Mutating an antibody Fv against a sigma-70 region 2 domain

The target is an RNA polymerase sigma-70 region 2 domain-containing protein from Eubacteriales: MNDETIVSLYWARDESAIAETSSKYGGLCNHIANYILSNYQDREECINDTYLAVWNAIPDKHPNRFSVFLSRIVRNLALKKYEYISAAKRNPSVVTSLEELGD

The starting antibody has these heavy and light variable domains: VH: EVQLVESGGGLVQPGGSLRLSCAASGFNLRLYAIHWVRQAPGKGLEWVASIEPFLGATSYADSVKGRFTISADTSKNTAYLQMNSLRAEDTAVYYCAREEIYVVTPSLRPSGFPYWGQGTLVTVSS VL: DIQMTQSPSSLSASVGDRVTITCRASQSIDDYLAWYQQKPGKAPKLLIYSASSLQSGVPSRFSGSRSGTDFTLTISSLQPEDFATYYCQQDLDFDTPRTFGQGTKVEIK

Predicted structure:
Amino acid sequence: MNDETIVSLYWARDESAIAETSSKYGGLCNHIANYILSNYQDREECINDTYLAVWNAIPDKHPNRFSVFLSRIVRNLALKKYEYISAAKRNPSVVTSLEELGD
Amino acid sequence: EVQLVESGGGLVQPGGSLRLSCAASGFNLRLYAIHWVRQAPGKGLEWVASIEPFLGATSYADSVKGRFTISADTSKNTAYLQMNSLRAEDTAVYYCAREEIYVVTPSLRPSGFPYWGQGTLVTVSS
Amino acid sequence: DIQMTQSPSSLSASVGDRVTITCRASQSIDDYLAWYQQKPGKAPKLLIYSASSLQSGVPSRFSGSRSGTDFTLTISSLQPEDFATYYCQQDLDFDTPRTFGQGTKVEIK
Repeated sequence: MNDETIVSLYWARDESAIAETSSKYGGLCNHIANYILSNYQDREECINDTYLAVWNAIPDKHPNRFSVFLSRIVRNLALKKYEYISAAKRNPSVVTSLEELGD
Repeated sequence: EVQLVESGGGLVQPGGSLRLSCAASGFNLRLYAIHWVRQAPGKGLEWVASIEPFLGATSYADSVKGRFTISADTSKNTAYLQMNSLRAEDTAVYYCAREEIYVVTPSLRPSGFPYWGQGTLVTVSS
Repeated sequence: DIQMTQSPSSLSASVGDRVTITCRASQSIDDYLAWYQQKPGKAPKLLIYSASSLQSGVPSRFSGSRSGTDFTLTISSLQPEDFATYYCQQDLDFDTPRTFGQGTKVEIK
């Protein structure tokens, strides 16, 4: 299914949009989440939050490139979760730089 | 410390080519979008191009589309701007900039560029 | 493309004055608006992001506000170091051009 058709399902409030997104882009979302988050449950939560975020956002948003839009959302949610987890694990009073992830 | 250092500027004739580099340190280039912004002498800021992480998706201003190519080499933590078919109006200081992550809601996008290089001058003249 | 109309193009003010610079977007951009300060020969410096959020290390005399598609940068008490050019920038969408206003030069009388 092409991206334009998937986005139209979101506009129609058709919940099959989520299944179509997961079918086509689940690999991409997993790749991004796995690069940032090491814990399986954290990755699964991030991916589920991504689909919910897309569902809630698209009525107001008209993404030019759906895969770029989706990629940005999963990345941002994964980085936010990583920062929260890292700060809590090492020292709740110390903010850890997200830039250390790729090193 | 997040730092961006541009290089590769210089004097080039119209129709020529030049490649700019943006060396990043203090963060992983794979995780953040990089932008090029230029400023002609005595003029305002003009956004030129961006590259997104993971997909390598690119965007260009209409004024440079088809002539400029943005790319990144994550193994060198460096972004590039390949400039072809240069014109006199491309004369400018070229800055690279990094956006910030702003996540108030899952759908929000970064706002503003908190990190800039010091720029590199490109002069297109006969 | 989203056009950003910035005004005035220049202004003169005295130390201690309240200075106001405005930027109007050609369409709704929500709060995706940034303000920059640029001094001659230097890179731009981010002052305000998300229309009204003060960037770390920026003096509290700077503030930003929004009313619809109209955005305002305010300097509550102008200081000698605030002599600069100021730019607004919309960044509504992350895969399309991020447009700047034309700039406002602030000169001290």

The site is mostly helical. Target I32, Y35, I36 and L79 offer a hydrophobic surface to heavy CDR-H1 and CDR-H2, next to the positively charged R72 and R75. Heavy CDR-H3 reaches target N76 and K80, while light CDR-L3 meets F69 and the loop residue R65.

Numbering is sequential along each chain. Antibody residues are marked heavy or light, and unmarked residues belong to the target. All structures and outcomes here are computed rather than measured, with each mutation's effect inferred from a predicted complex. Each mutant is built on the parent sequence, meaning the best design up to that point.

1. Following heavy P53W and L55F, the complex shows impaired predicted binding. Heavy P53 packs on R75 in the parent sequence, but tryptophan finds no steady contact. Heavy F55 trades the leucine's contacts with L28, S67 and V68 for I32, and the antibody shifts. Extra bulk may be hard to fit here, though either mutation could be responsible.

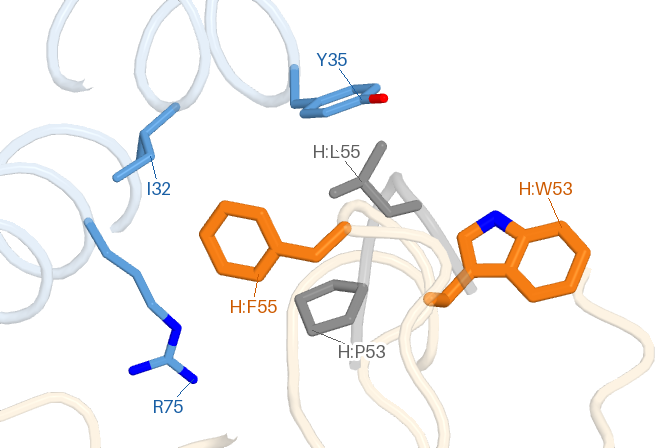
Heavy L55F and P53W near target I32, Y35 and R75, with the old binder laid onto the new pose, old side chains gray, new ones orange and target residues blue. The close-ups each come from a single predicted structure, whose polar contacts are dashed; only those that persist from model to model count as bonds in the text.

2. The heavy T58I, light D93T mutant falls far below the parent sequence in predicted binding. No reliable pose emerges. Heavy T58 hydrogen-bonds to R65 through its backbone, which isoleucine could also do, and light D93 has no steady contact, so the contacts do not explain the loss.

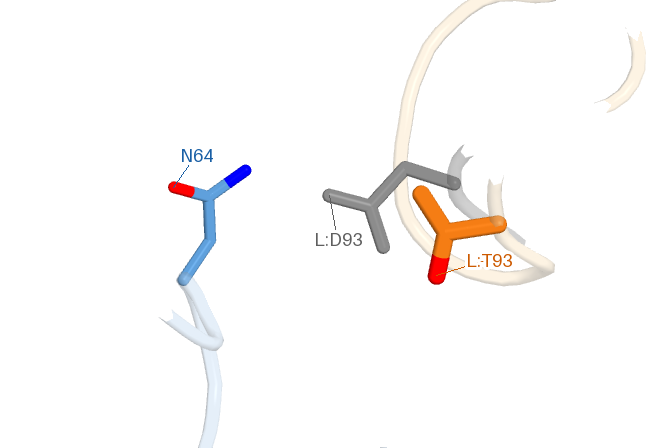
Light D93T near target N64, with the mutant laid onto the parent pose.

3. The heavy L31F, light R98K mutant is predicted to bind less avidly than the parent sequence. Phenylalanine keeps the leucine's packing on Y35, I36 and L79 but loses its backbone hydrogen bond to R75 as the pose moves. Light K98 withdraws a positive charge from beside R72, which sounds helpful, yet any benefit is outweighed.

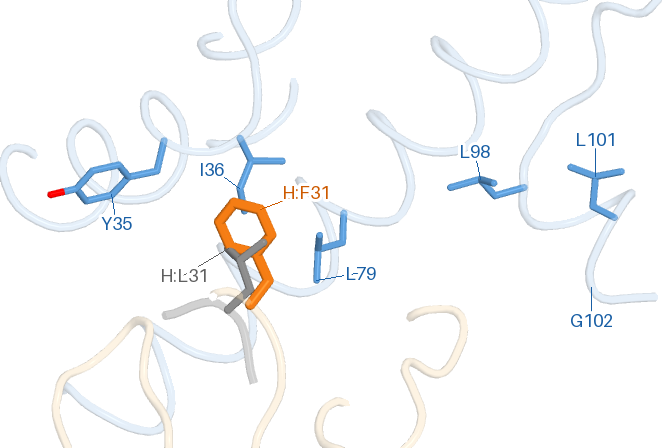
Heavy L31F among target Y35, I36 and L79.

4. After heavy Y32R and F54Y, the model predicts a loss in affinity. Heavy R32 forms a salt bridge with E83, where tyrosine only grazed R75. Heavy Y54 hydrogen-bonds to R75 and swaps I32 for I36. However, the antibody shifts and heavy L31 loses Y35 and R75, so the new polar bonds may come at the cost of existing fit.

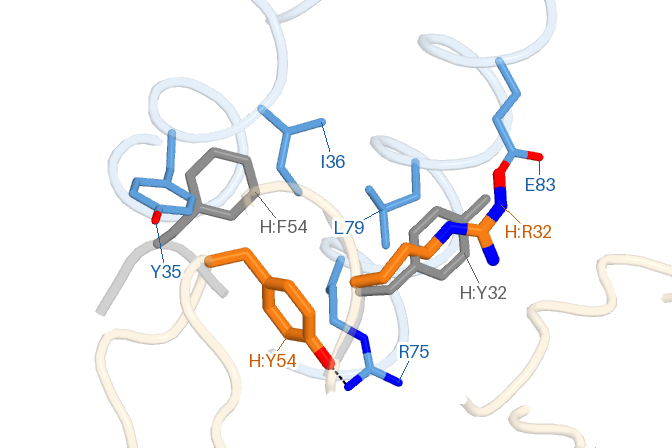
Heavy F54Y and Y32R near target Y35, R75 and E83, with the old binder laid onto the new pose.

5. With heavy L31Y, V103W and P106F, predicted binding is severely impaired. The model cannot place the antibody with confidence. In the parent sequence, heavy L31 nestles against Y35, I36 and L79, heavy V103 rests on N76 and K80, and heavy P106 brushes A53. Each becomes a larger aromatic, so crowding is plausible.

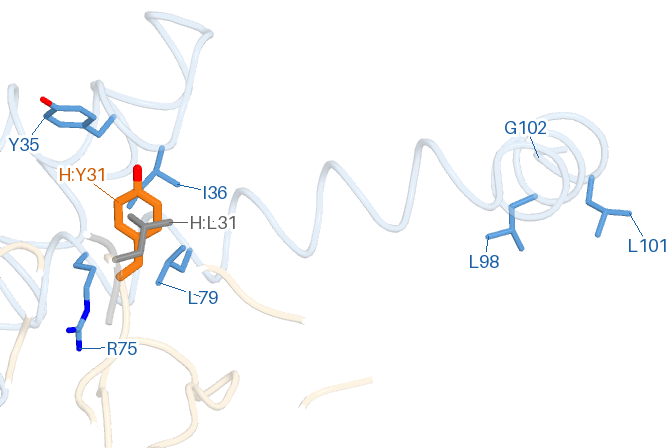
Heavy L31Y near target Y35, R75 and L79.

6. The heavy F54M, L55F, Y102E mutant outperforms the parent sequence in predicted binding. Heavy M54 keeps Y35 but gives up I32 and R75, which heavy F55 now covers along with S71 and R72. Heavy E102 forms a salt bridge with R72, where tyrosine had no steady contact. In the shifted pose, heavy E52 also pairs with R75 and heavy V104 reaches L77. Heavy L55F appeared in mutant 1 too, so its neighbors may matter: flexible methionine could make room for the ring. All three mutations are carried forward.

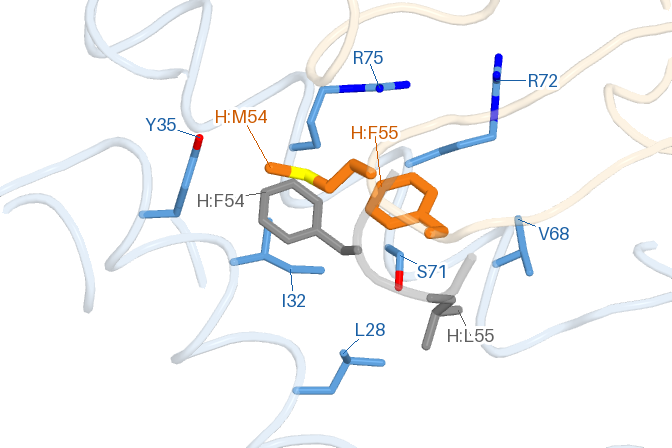
Heavy L55F and F54M near target I32, Y35, R72 and R75.

7. The heavy L31Y, light D95N mutant is expected to bind far less avidly than the new parent sequence. Its pose is unresolved. Heavy L31 packs on Y35 and L79, while light D95 hydrogen-bonds to the backbone of N64 and R65. Tyrosine may again be too large, but removing the negative charge beside R65 could also hurt.

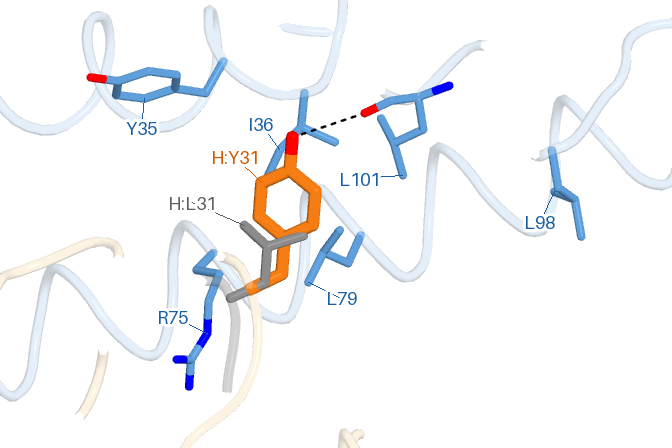
Heavy L31Y beside target Y35, I36 and L79.

8. After heavy E52D, heavy F55Y and light Y32W, predicted affinity drops sharply. The shorter heavy D52 still pairs with R72 and R75 but stops packing on R72. Heavy Y55 keeps I32 and S71 while losing the arginines, and light W32 still touches K61. Heavy E102 also loses its salt bridge, suggesting that the arrangement around R72 depends on shape as well as charge.

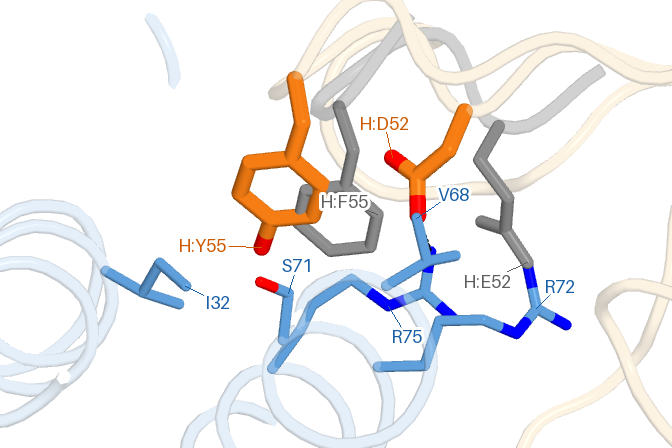
Heavy F55Y and E52D near target I32, S71, R72 and R75.

9. Following heavy N28F, L31G and I101A, the complex shows much weaker predicted binding. No dependable pose is found. Heavy N28 only skims Y35, but heavy L31 and I101 both pack on L79. Trimming them to glycine and alanine probably strips away useful hydrophobic surface.

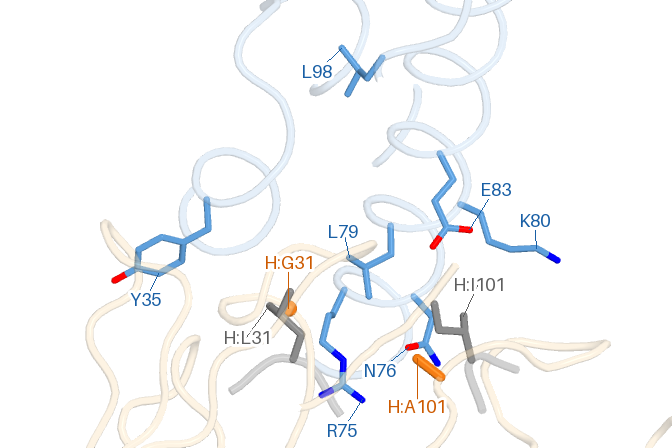
Heavy L31G and I101A near target Y35, N76, L79 and K80.

10. The heavy G26S, light F94T mutant greatly underperforms the parent sequence in predicted binding. Heavy position 26 has no steady contact either way. Light F94 lies against V68, F69 and R72, and the small, polar threonine holds none of them. The antibody moves and heavy E52 loses R72. The missing ring is the likelier cause, although it is not tested alone.

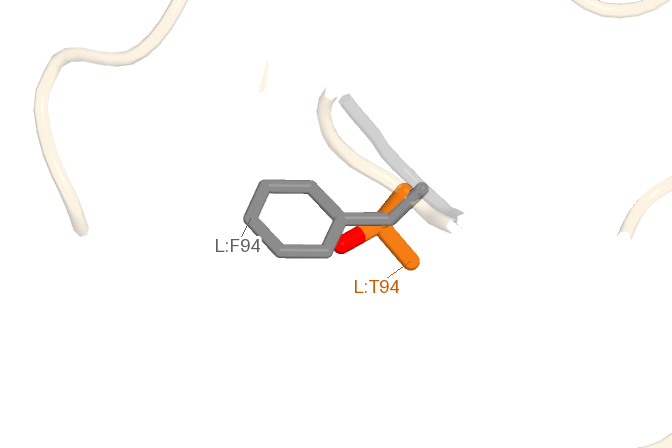
Light F94T, with the old binder laid onto the new pose and no target residue close enough to draw.

11. The heavy T58W, I101Y, E102D mutant is expected to bind much less avidly than the parent sequence. In a shifted pose, heavy W58 lacks the backbone bond to R65. Heavy Y101 keeps N76, L79 and K80 and adds E83. Heavy D102 merely brushes N76, so aspartate may be too short for the glutamate's salt bridge with R72.

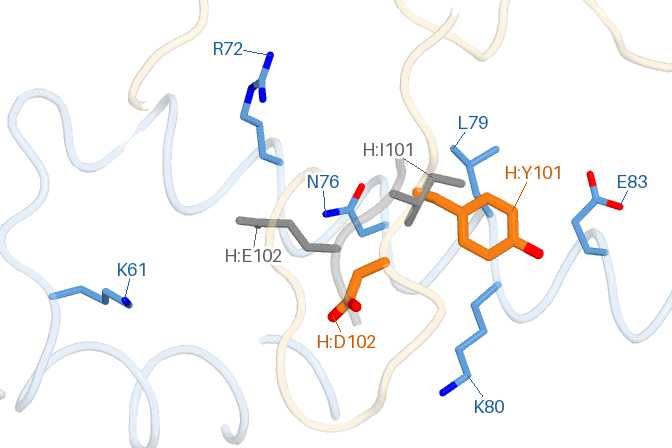
Heavy I101Y and E102D near target R72, N76, L79 and E83.

12. After heavy A33T and L108I, the model predicts a gain in affinity. Alanine hardly reaches R72, whereas the threonine hydroxyl can accept a hydrogen bond, and heavy T33 now bonds to it. Heavy I108 keeps the leucine's packing on A57, F69 and I73 but releases K61, which gains a hydrogen bond from light Y32. These small changes seem to refine the existing fit, and both join the parent sequence.

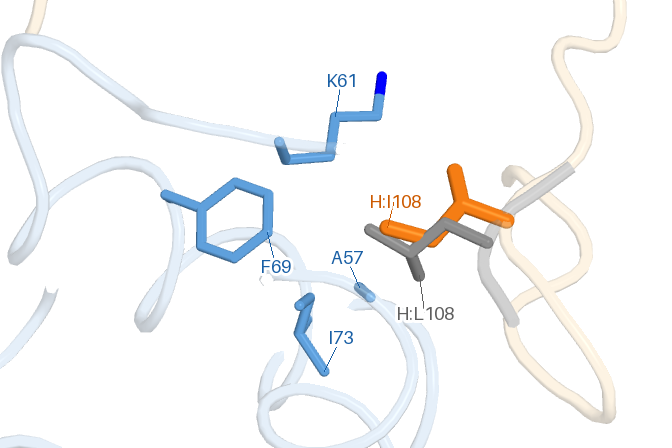
Heavy L108I against target A57, K61, F69 and I73.

13. With heavy G26R and E52R, predicted binding is badly impaired. The model settles on no trustworthy pose. Heavy G26 is peripheral, just grazing target E99, but heavy E52 forms salt bridges with R72 and R75. Reversing its charge likely turns attraction into repulsion.

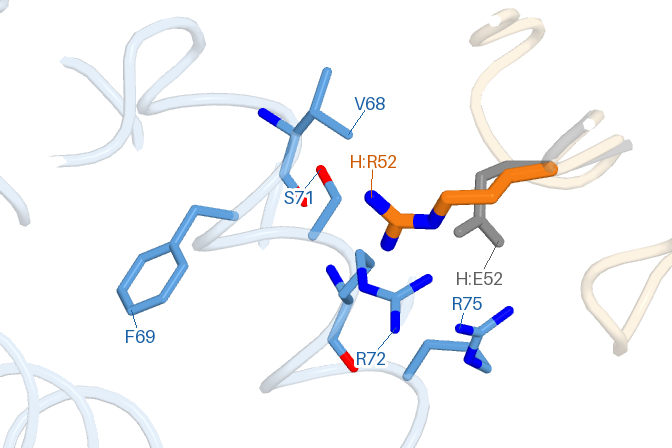
Heavy E52R near target R72 and R75, with the mutant laid onto the parent pose.

14. The heavy M54F, F55I mutant trails the parent sequence in predicted binding. The restored heavy F54 packs on H31, I32 and Y35, in place of methionine's Y35 and I36. Heavy I55 touches V68 and S71 but loses I32, R72 and R75, and heavy E102 lets go of R72. As with the starting sequence, the ring seems less useful at heavy 54 than at heavy 55.

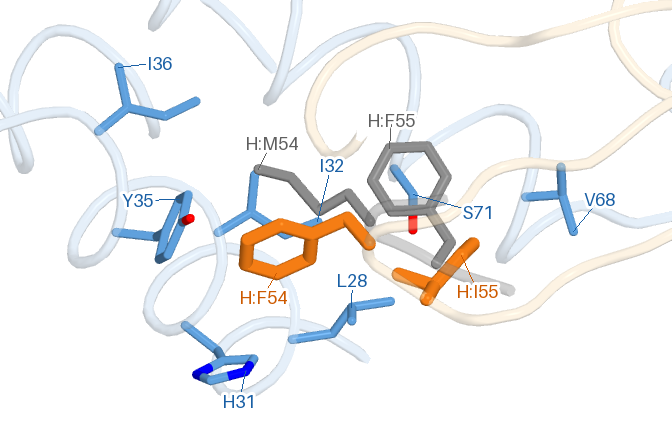
Heavy F55I and M54F near target I32, Y35, V68 and S71.

15. The heavy N28Y, light L92G, light F94L mutant is predicted to bind far less avidly than the parent sequence. Heavy position 28 stays marginal. Light G92 loses the backbone bond to K61, perhaps because glycine loosens the loop. Light L94 keeps R72 but not V68 or F69, and the pose shifts, again hinting that this position needs a broad ring.

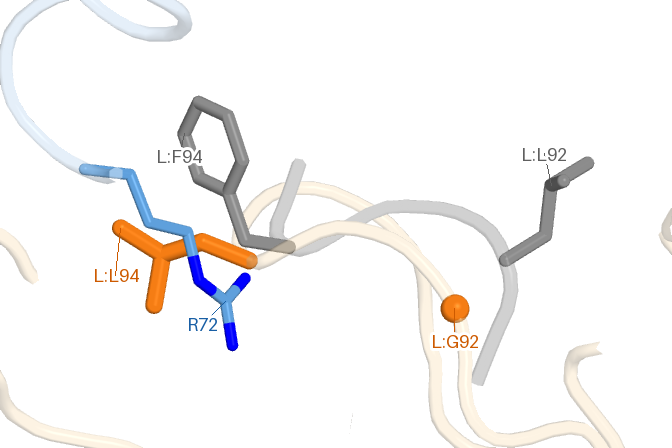
Light F94L and L92G with target R72, the old binder laid onto the new pose.

16. After heavy G26I, heavy I101T and light Y32F, a large loss in affinity is expected. Heavy I26 makes no steady contact. Heavy T101 retains L79 but loses N76 and K80. Light F32 lacks the hydroxyl for bonding to K61 and leaves it altogether. The antibody shifts, taking heavy T33 and E52 off R72.

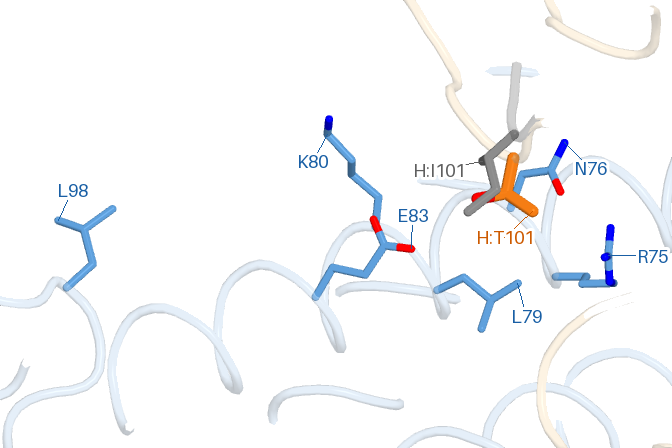
Heavy I101T near target N76, L79 and K80.

17. Following heavy R98K, heavy P106L and light R98K, modelled binding is impaired. Neither lysine has a steady contact, though the light mutation again removes a like charge near R72. Where proline only skims N56, heavy L106 packs on D49, L52 and A53. That new grip comes with a shift in which heavy T33 and E52 lose R72, apparently a poor trade.

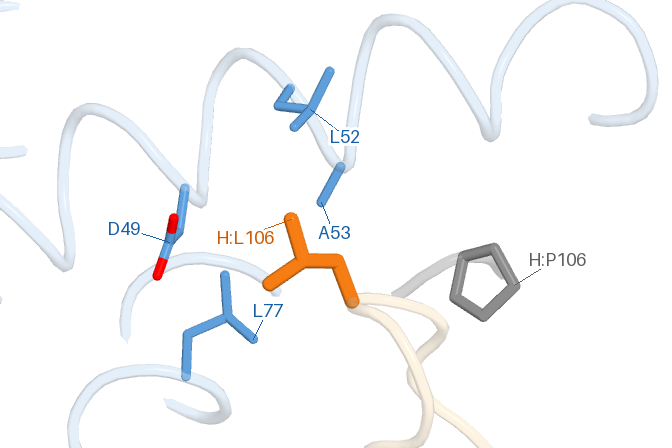
Heavy P106L near target D49, L52 and A53, with the old binder laid onto the new pose.

18. The heavy V104L, light Y32E mutant falls far short of the parent sequence in predicted binding. Heavy L104 loses the valine's packing on L77. Light E32 might have paired with K61, but makes no steady contact where tyrosine both packed and hydrogen-bonded. The pose moves, and heavy T33 and E52 again lose R72. An opposite charge helps only if it can reach its partner.

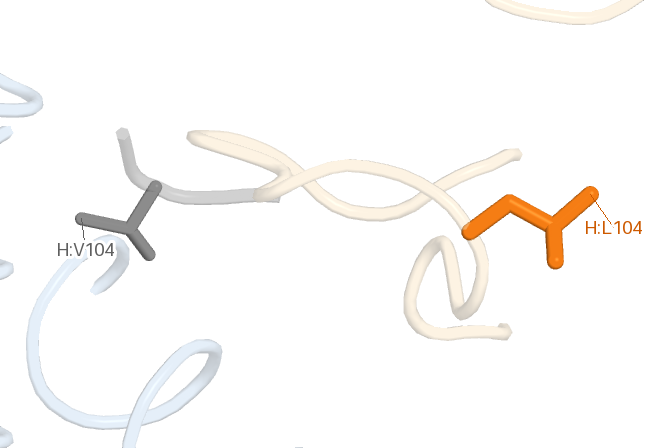
Heavy V104L, with the old binder laid onto the new pose and no target residue close enough to draw.

The best design overall is mutant 12, carrying heavy A33T, F54M, L55F, Y102E and L108I. Its interface is modelled with confidence, and its predicted binding is far better than the starting antibody's: VH: EVQLVESGGGLVQPGGSLRLSCAASGFNLRLYTIHWVRQAPGKGLEWVASIEPMFGATSYADSVKGRFTISADTSKNTAYLQMNSLRAEDTAVYYCAREEIEVVTPSIRPSGFPYWGQGTLVTVSS VL: DIQMTQSPSSLSASVGDRVTITCRASQSIDDYLAWYQQKPGKAPKLLIYSASSLQSGVPSRFSGSRSGTDFTLTISSLQPEDFATYYCQQDLDFDTPRTFGQGTKVEIK

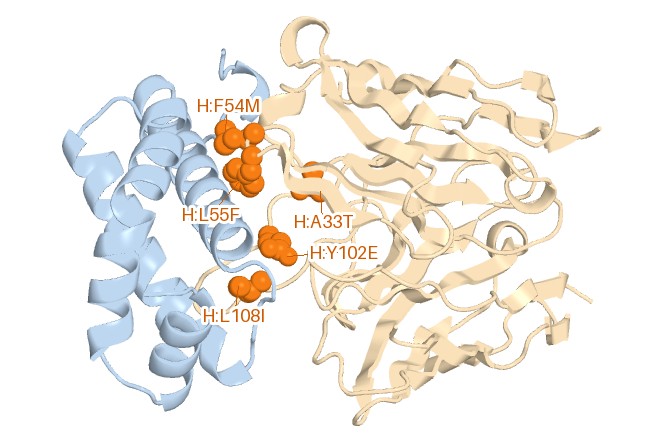
The final complex, with the target pale blue, the binder pale orange and side chains that differ from the start as orange spheres.

Because the mutations come in groups, the preference at any one position is an inference. Above all, the predictions favor surrounding target R72: glutamates at heavy 52, 99 and 102, a threonine hydroxyl at heavy 33, and phenylalanines at heavy 55 and light 94. Heavy E52 and F55 also engage R75.

Around that center, they favor medium-sized hydrophobic side chains: heavy L31 and M54 on Y35, heavy I101 on L79, heavy V104 on L77, and heavy I108 on F69 and I73. Polar contacts hold the edge, with light Y32 on K61, and heavy T58, heavy S59 and light D95 on R65.

The predictions discourage aromatics or glycine at heavy 31, shortened or charge-reversed glutamates at the arginines, removing the ring at light 94, and replacing light Y32. Avoid chasing new peripheral contacts, such as those to E83, if they cost the antibody its hold on R72 and R75.